# Binder notes: calcium-binding protein from an unclassified Bacteroidota

Target sequence: MTKSKKEEIQHRIDYEIIVDAYGDHEVKMGWYYYMEEKLNFPFTATVEIEKRNGGKEMKKVEVLKMTGDEAFGEDMRVGVAFGEYIFEVPLLSLKNIEADEGTLEAMGDWRYWKGDIEFD

Starting binder, the first parent sequence: NPPLPPSRALREYMRRHGPVTHDEFGALYLQRPAEVRARRERMKVEARALLAANPGSEEVYVYARAVLAL

This is the structural model for those sequences.
């Protein structure tokens, strides 16, 4: 049997991303370094903006960079361009990602790890 | 006991910053969450000031709300 997509992702996690990690910090930092290496910035995505009136708007933005050591927290965050500002959003909050194959693969690995089960 | 093999995290850290042990890496890591939290609290203070100074700006509103959610 050929290796399923899930098996490929799990193998990458086990043998490339978190291999030999000792403690939670090495798992989180391993993910940070892996994603920093694999995500090819800039790329385009859509984010949800909450307006003052409580309305929600989907806005196409450029995703510019990792936000440093935020992997020490509960989610990985990226910096997106918004007018004169760059603000941090969770990586998992990005929708309609327009990026190269390597970036999309790394996003899929992260979604799988975090339990985002929108696989078909 | 043989030395512990380095993780991806430790290998990459050492590539950037020079050799450290697992214990030294762990000690450096223990300070990072507090440093990140402190930086985010300073950003939140600034975001509240921006909101107060720019009550009609939707751009400032969206930015400041994102910061306050950190």
């Amino acid at each position: 049997m050929t290796k399923s997509k899930k098996e490929e992702i799990q193998h990458r996690i086990d043998y490339e991303i978190i291999v030999d990690a000792y403690g939670d910090h090495e798992v989180k930092m391993g993910w940070y370094y892996y994603m920093e290496e694999k995500l090819n910035f800039p790329f385009t995505a859509t984010v949800e903006i909450e307006k003052r009136n409580g309305g929600k708007e989907m806005k196409k933005v450029e995703v510019l960079k990792m936000t440093g050591d935020e992997a020490f927290g509960e989610d990985m965050r990226v910096g997106v361009a918004f007018g004169e500002y760059i603000f941090e959003v969770p990586l998992l909050s990005l929708k309609n990602i327009e990026a190269d194959e390597g970036t999309l693969e790394a996003m899929g690995d992260w979604r799988y790890w975090k339990g985002d089960i929108e696989f078909d | 006991n043989p030395p512990l093999p380095p993780s991806r995290a430790l290998r990459e850290y050492m590539r950037r910053h020079g050799p450290v042990t697992h214990d030294e890496f762990g000690a450096l890591y223990l300070q990072r969450p507090a440093e990140v939290r402190a930086r985010r609290e300073r950003m939140k203070v600034e975001a509240r000031a921006l909101l107060a100074a720019n009550p009609g700006s939707e751009e400032v509103y969206v930015y400041a709300r994102a910061v306050l959610a950190l």

Every structure and binding effect on this page is a computer prediction; none has been measured in a laboratory.

## Helix 3 and the chain end, near target Arg52 and Arg77

For the mutant with tyrosine in place of Pro6 and phenylalanine in place of Tyr61, predicted affinity stays level with the parent sequence, which is kept. Tyr61, on helix 3 of the binder, lies against target Lys51 and Arg52, and phenylalanine holds both contacts. The aromatic ring probably matters more here than the hydroxyl. In the N-terminal loop, residue 6 only grazes target Asp20 before and after.

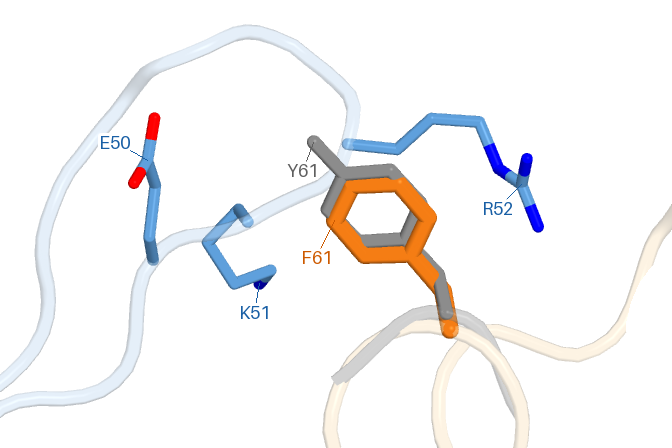
Phenylalanine (orange) in place of binder Tyr61 (gray), beside target Glu50, Lys51 and Arg52 (blue). In every panel, a dashed line is a polar contact in that particular model; some don't hold up in repeat predictions, and the text doesn't count them.

Next, glutamate in place of Gly26 on helix 2, with glutamine in place of Leu70 at the chain end; predicted affinity increases relative to the parent sequence, and this mutant becomes the new parent. Gly26 hardly meets target His25, while Glu26 rests against it. Leu70 packs on target Glu88; Gln70 sits loosely near Arg77 and Glu88, where a polar side chain plausibly suits charged neighbors. The two mutations are not separated, so neither earns the credit alone.

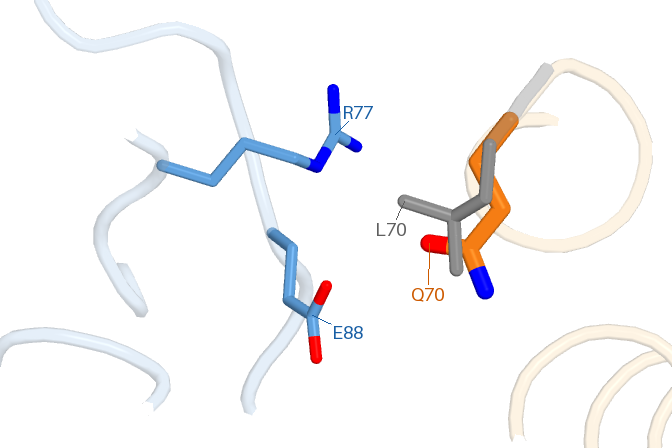
Glutamine in place of binder Leu70, near target Arg77 and Glu88.

Honestly, the mutant with glutamate in place of Arg16 and isoleucine in place of Tyr61 looks like a step backward in the predictions, and the parent stays. On helix 1, Arg16 packs on target Tyr33 and forms a salt bridge with Glu36. Glu16 keeps neither, probably because it brings negative charge towards an acidic residue. Ile61 still touches Arg52 but loses Lys51, and the backbone hydrogen bonds from Pro55 and Ser57 to Arg52 disappear too.

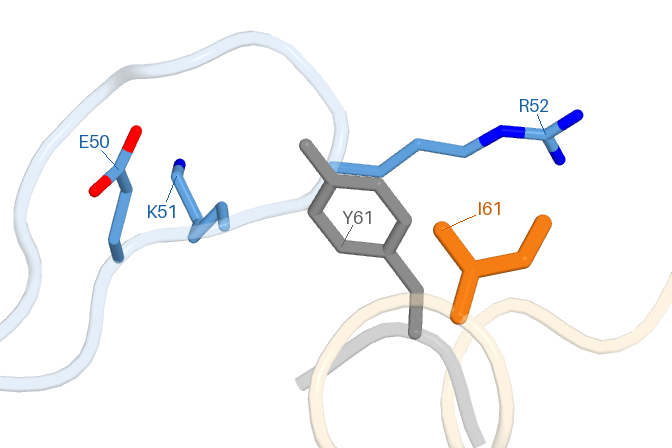
Isoleucine in place of binder Tyr61, with target Glu50, Lys51 and Arg52.

Threonine in place of Leu50 on helix 2, together with alanine in place of Glu59 on helix 3, makes predicted binding weaker; the parent is retained. Leu50 packs on target Tyr85, which threonine barely reaches. Glu59 packs on Phe82 and Tyr85, and its side chain hydrogen-bonds to the backbone of Glu84; Ala59 keeps only Phe82. Both replacements are smaller, which likely leaves this surface less covered. Farther away, Arg32 also loses its links to Gly68 and Glu70.

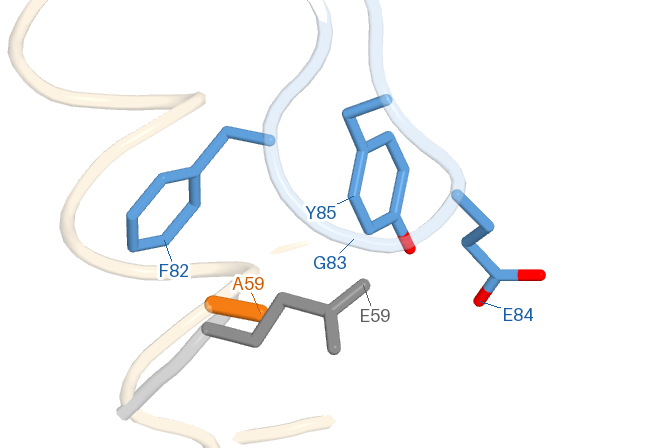
Alanine in place of binder Glu59, with target Phe82, Gly83, Glu84 and Tyr85.

## Helices 1 and 2, from target Glu37 to His25

For the mutant with histidine in place of both Arg8 and Arg16, predicted affinity falls relative to the parent sequence, which is unchanged. His8 still hydrogen-bonds to the backbone of target Glu16 and packs on Ile17, Gly30 and Tyr34, but the salt bridge with Glu37 is gone. His16 makes no lasting contact, so Tyr33 and Glu36 lose their partner. Histidine is shorter than arginine and less reliably charged, a likely handicap beside acidic residues.

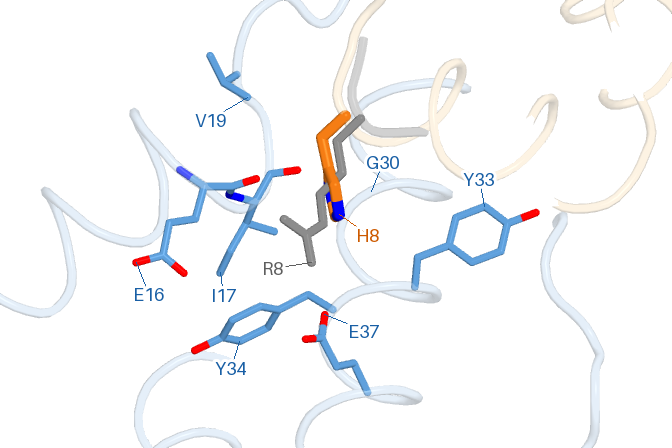
Histidine in place of binder Arg8, among target Glu16, Ile17, Val19, Gly30, Tyr33, Tyr34 and Glu37.

Aspartate in place of Glu26 and serine in place of Leu50, both on helix 2, come next; predicted affinity decreases relative to the parent sequence, which stays. Asp26 still packs on target His25 and adds a hydrogen bond to it, but now lies close to target Glu26, a like charge. Ser50 loses Tyr85 altogether, plausibly because it is too small and polar to cover that ring. Phe25 of the binder also lets go of Met29.

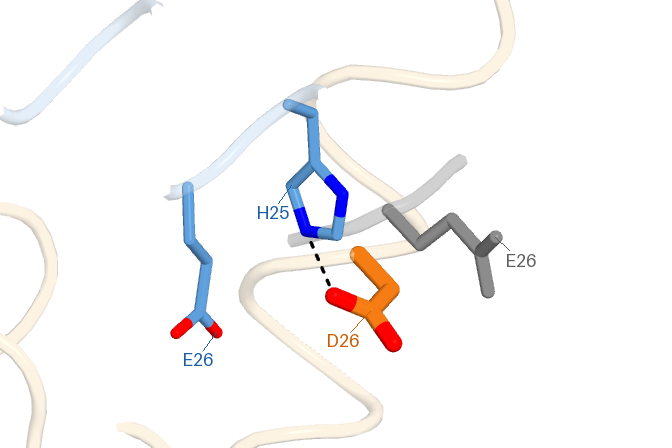
Aspartate in place of binder Glu26, with target His25 and Glu26.

## The N-terminal loop, beside target Glu26

Honestly, the mutant with lysine in place of Ser7 and isoleucine in place of Val60 looks like a large step backward in the predictions, so the parent stands. Ser7 packs on target Ala21 and Glu26 and hydrogen-bonds to Glu26. Lys7 forms a salt bridge with Glu26 and touches Asp20 and Tyr22, while Ile60 keeps Val60's place on Tyr85. Arg40 does lose a salt bridge with Asp69, but these contacts do not explain so heavy a loss.

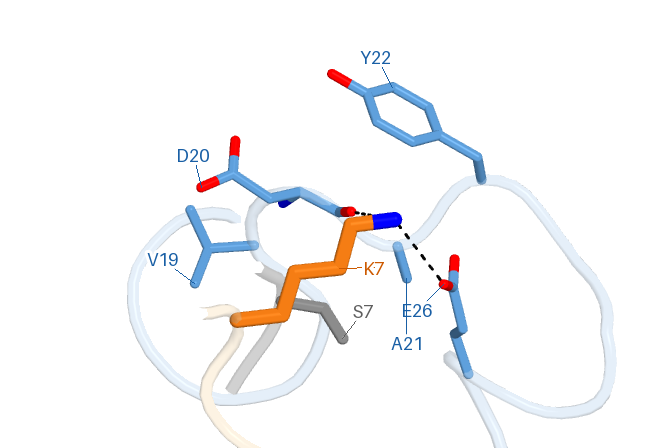
Lysine in place of binder Ser7, with target Val19, Asp20, Ala21, Tyr22 and Glu26.

Glycine in place of Ser7 with valine in place of Gln70 makes predicted binding weaker, and the parent is kept. Gly7 only brushes target Val19 and Asp20. With no side chain, it cannot replace serine's hydrogen bond to Glu26, a probable part of the loss. Val70 stays loosely near Arg77 but leaves Glu88. Pro5 gains a backbone hydrogen bond to Tyr22 and Ala9 gains Tyr33, whereas Arg32 loses the backbone of Gly68.

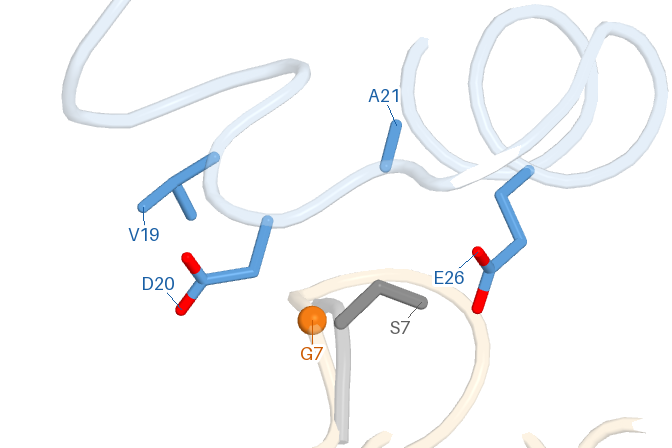
Glycine in place of binder Ser7, with target Val19, Asp20, Ala21 and Glu26.

## Helices 1 and 2, across target Tyr33 and Phe72

For the mutant with tryptophan in place of Glu12 and phenylalanine in place of Tyr29, predicted affinity falls relative to the parent sequence, which is unchanged. Trp12 keeps target Tyr33 and adds Glu37. Phe29 keeps His25 and Met29, exchanging Phe72 for Lys28 and Ala71. The one clear loss is Arg16's packing on Tyr33. The contacts do not settle which mutation does the damage.

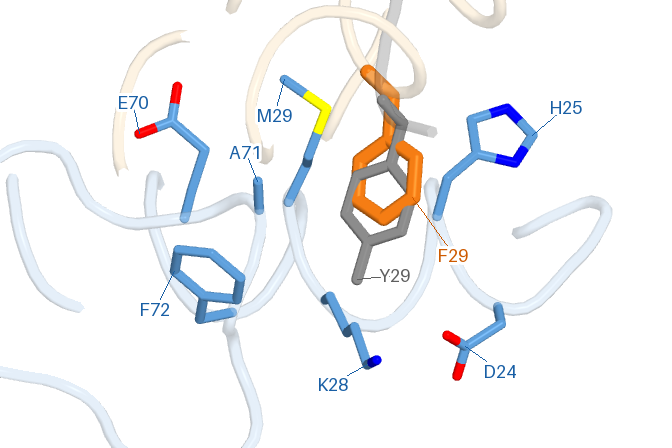
Phenylalanine in place of binder Tyr29, with target Asp24, His25, Lys28, Met29, Glu70, Ala71 and Phe72.

Asparagine in place of Arg8 joins methionine in place of Glu58 on helix 3; predicted affinity decreases relative to the parent sequence, which stays. Asn8 keeps the hydrogen bond to the backbone of target Glu16 and gains Val19, but not the salt bridge with Glu37. Met58 packs on Lys51, giving up Glu58's salt bridge with Arg52 and its hydrogen bond to that residue's backbone. Losing two charge pairs is a reasonable explanation, though contacts of Ser7, Arg32 and Glu59 slip as well.

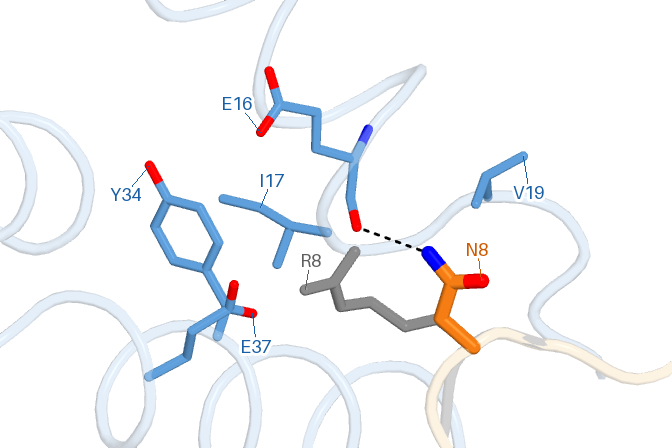
Asparagine in place of binder Arg8, with target Glu16, Ile17, Val19, Tyr34 and Glu37.

Honestly, the mutant with isoleucine in place of Ser7 and threonine in place of Glu12 looks like a large step backward in the predictions, and the parent remains. Ile7 merely grazes target Asp20; its hydrocarbon side chain cannot hydrogen-bond to Glu26, which probably hurts. Thr12 still packs on Tyr33. Around them, Ala9 moves from Glu26 to Tyr33, Arg16 loses its packing on Tyr33, and Phe25 loses His25.

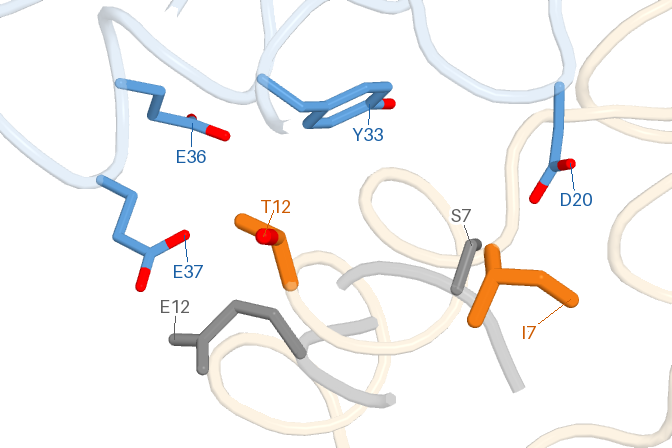
Isoleucine in place of binder Ser7 and threonine in place of Glu12, the old binder laid onto the new pose, with target Asp20, Tyr33, Glu36 and Glu37.

Lysine in place of Arg16 plus leucine in place of Pro33 makes predicted binding no different, so the parent is not replaced. Lys16 keeps the salt bridge with target Glu36 but gives up Tyr33, which suggests that positive charge is the more important feature here. Leu33 still packs on Phe72. Nearby, Tyr29 gains a hydrogen bond to the backbone of Ala71, and Arg40 gains a salt bridge with Asp75.

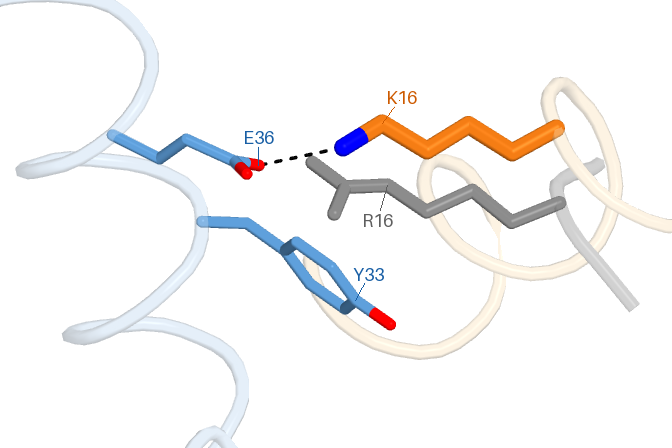
Lysine in place of binder Arg16, with target Tyr33 and Glu36.

## Helix 3, over target Phe87 and Tyr85

For the mutant with alanine in place of Pro33 and methionine in place of Ala66, predicted affinity rises relative to the parent sequence, and this mutant becomes the new parent. Ala66 touches only target Phe87; Met66 covers Phe87 and Val89, and its longer hydrophobic side chain plausibly suits them. Ala33 gives up Phe72. Arg32 gains a salt bridge with Asp69, and Met43 now packs on Glu88. The pair is untested apart, so the credit is shared.

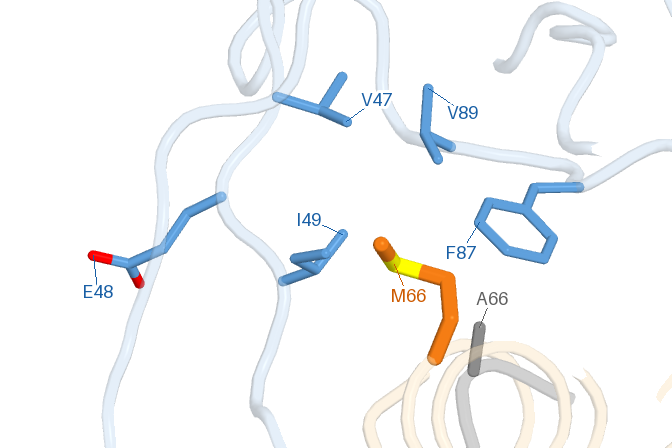
Methionine in place of binder Ala66, with target Val47, Glu48, Ile49, Phe87 and Val89.

Glycine in place of Arg8 accompanies serine in place of Glu59; predicted affinity matches that of the parent sequence, which is kept. Gly8 drops Arg8's salt bridge with target Glu37, its packing and its side-chain hydrogen bond, leaving backbone pairing with Val19. Ser59 barely meets Phe82 and Tyr85 and loses the backbone of Glu84. Tyr29 gains Lys28 and the backbone of Ala71, but the contacts do not explain why so much can go at no predicted cost.

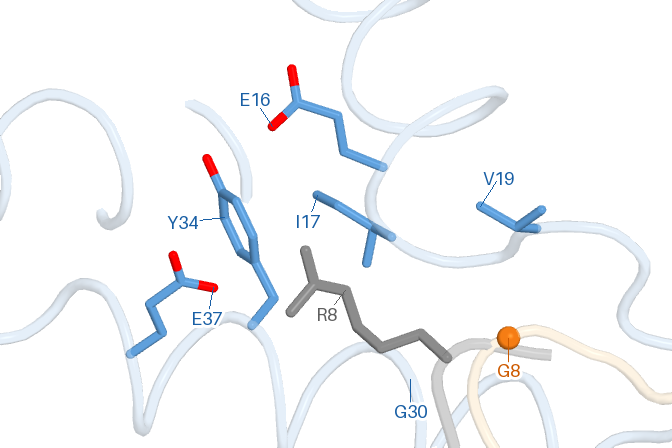
Glycine in place of binder Arg8, with target Glu16, Ile17, Val19, Gly30, Tyr34 and Glu37.

## The N-terminal end and its neighbors

Honestly, the mutant with arginine in place of Leu4 and alanine in place of Pro5 looks like a wash in the predictions, and the parent stays. Arg4 keeps target Tyr22 and adds a salt bridge with Glu26. Ala5 is smaller than proline and only skims Asp20, so a gain and a loss may cancel.

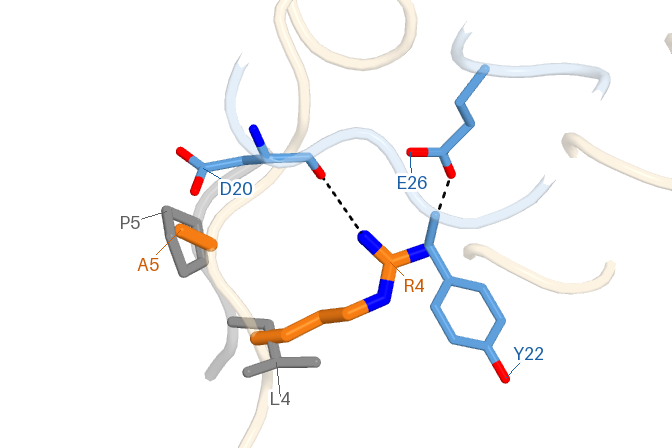
Arginine in place of binder Leu4 and alanine in place of Pro5, with target Asp20, Tyr22 and Glu26.

Serine in place of Ala9 and proline in place of Gly56 make predicted binding weaker; the parent is retained. Ser9 hydrogen-bonds to the backbone of target Glu26 and packs on Met29 and Tyr33. Pro56 gains a backbone hydrogen bond to Arg52. Ser7 trades Ala21 for Asp20, and Arg8 trades Gly30 for Val19. The contacts give no clear reason for the decline.

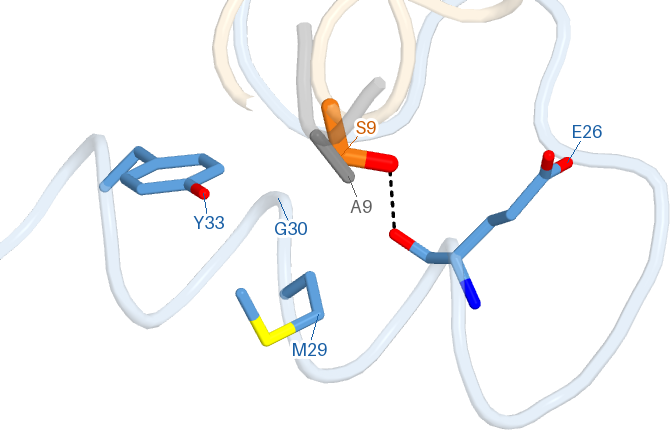
Serine in place of binder Ala9, with target Glu26, Met29, Gly30 and Tyr33.

For the mutant with tyrosine in place of Arg8 and tryptophan in place of Arg40, predicted affinity stays level with the parent sequence, which is unchanged. Tyr8 packs on target Ile17, Gly30, Tyr33 and Tyr34 but loses the salt bridge with Glu37. Trp40 packs on Arg77 and Glu88, giving up Asp69 and the backbone of Phe72. Added aromatic packing may offset the lost charge pairs.

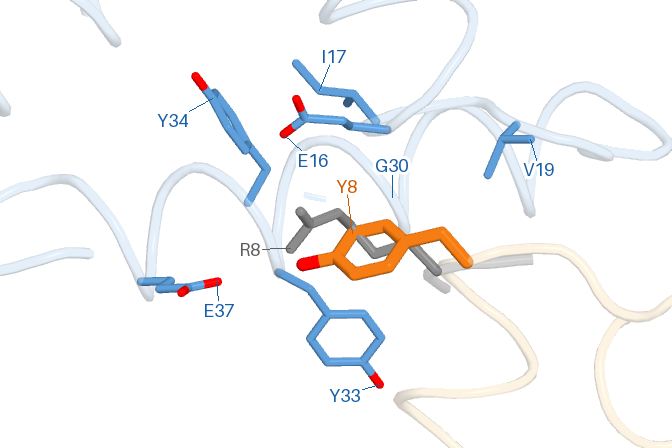
Tyrosine in place of binder Arg8, with target Glu16, Ile17, Val19, Gly30, Tyr33, Tyr34 and Glu37.

## The resulting design

The best design is the parent carrying Glu26, Ala33, Met66 and Gln70, predicted to bind far better than the starting binder.

Final binder: NPPLPPSRALREYMRRHGPVTHDEFEALYLQRAAEVRARRERMKVEARALLAANPGSEEVYVYARMVLAQ

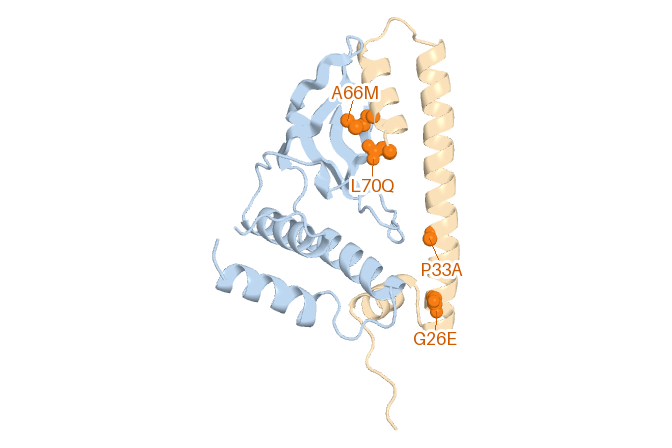
The whole complex, target pale blue and binder pale orange, with side chains that differ from the start as orange spheres.

## What this target wants from a binder

The predictions favor a small, polar serine at position 7, beside target Glu26: lysine, glycine and isoleucine all came with losses, though always alongside another mutation. At position 16 they favor positive charge facing Glu36; lysine is tolerated, while glutamate and histidine appear in weaker mutants. Position 8 is more forgiving. Arginine pairs with Glu37, yet glycine and tyrosine held level in their pairs.

On helix 3, an aromatic residue at position 61 suits Lys51 and Arg52, and methionine at 66 fits the hydrophobic patch of Phe87 and Val89. Leucine at 50 is worth keeping over Tyr85, since both smaller, polar replacements sat in weaker mutants. Glu58 is a sensible partner for Arg52, while the evidence on Glu59 is mixed. Glutamate at 26 looks useful against His25, and the shorter aspartate belongs to a weaker pair.

The main things to avoid are negative charge facing Glu36 and the loss of serine's place beside Glu26. Extra contacts alone are a poor guide: several mutants gained them and were still predicted to bind less well.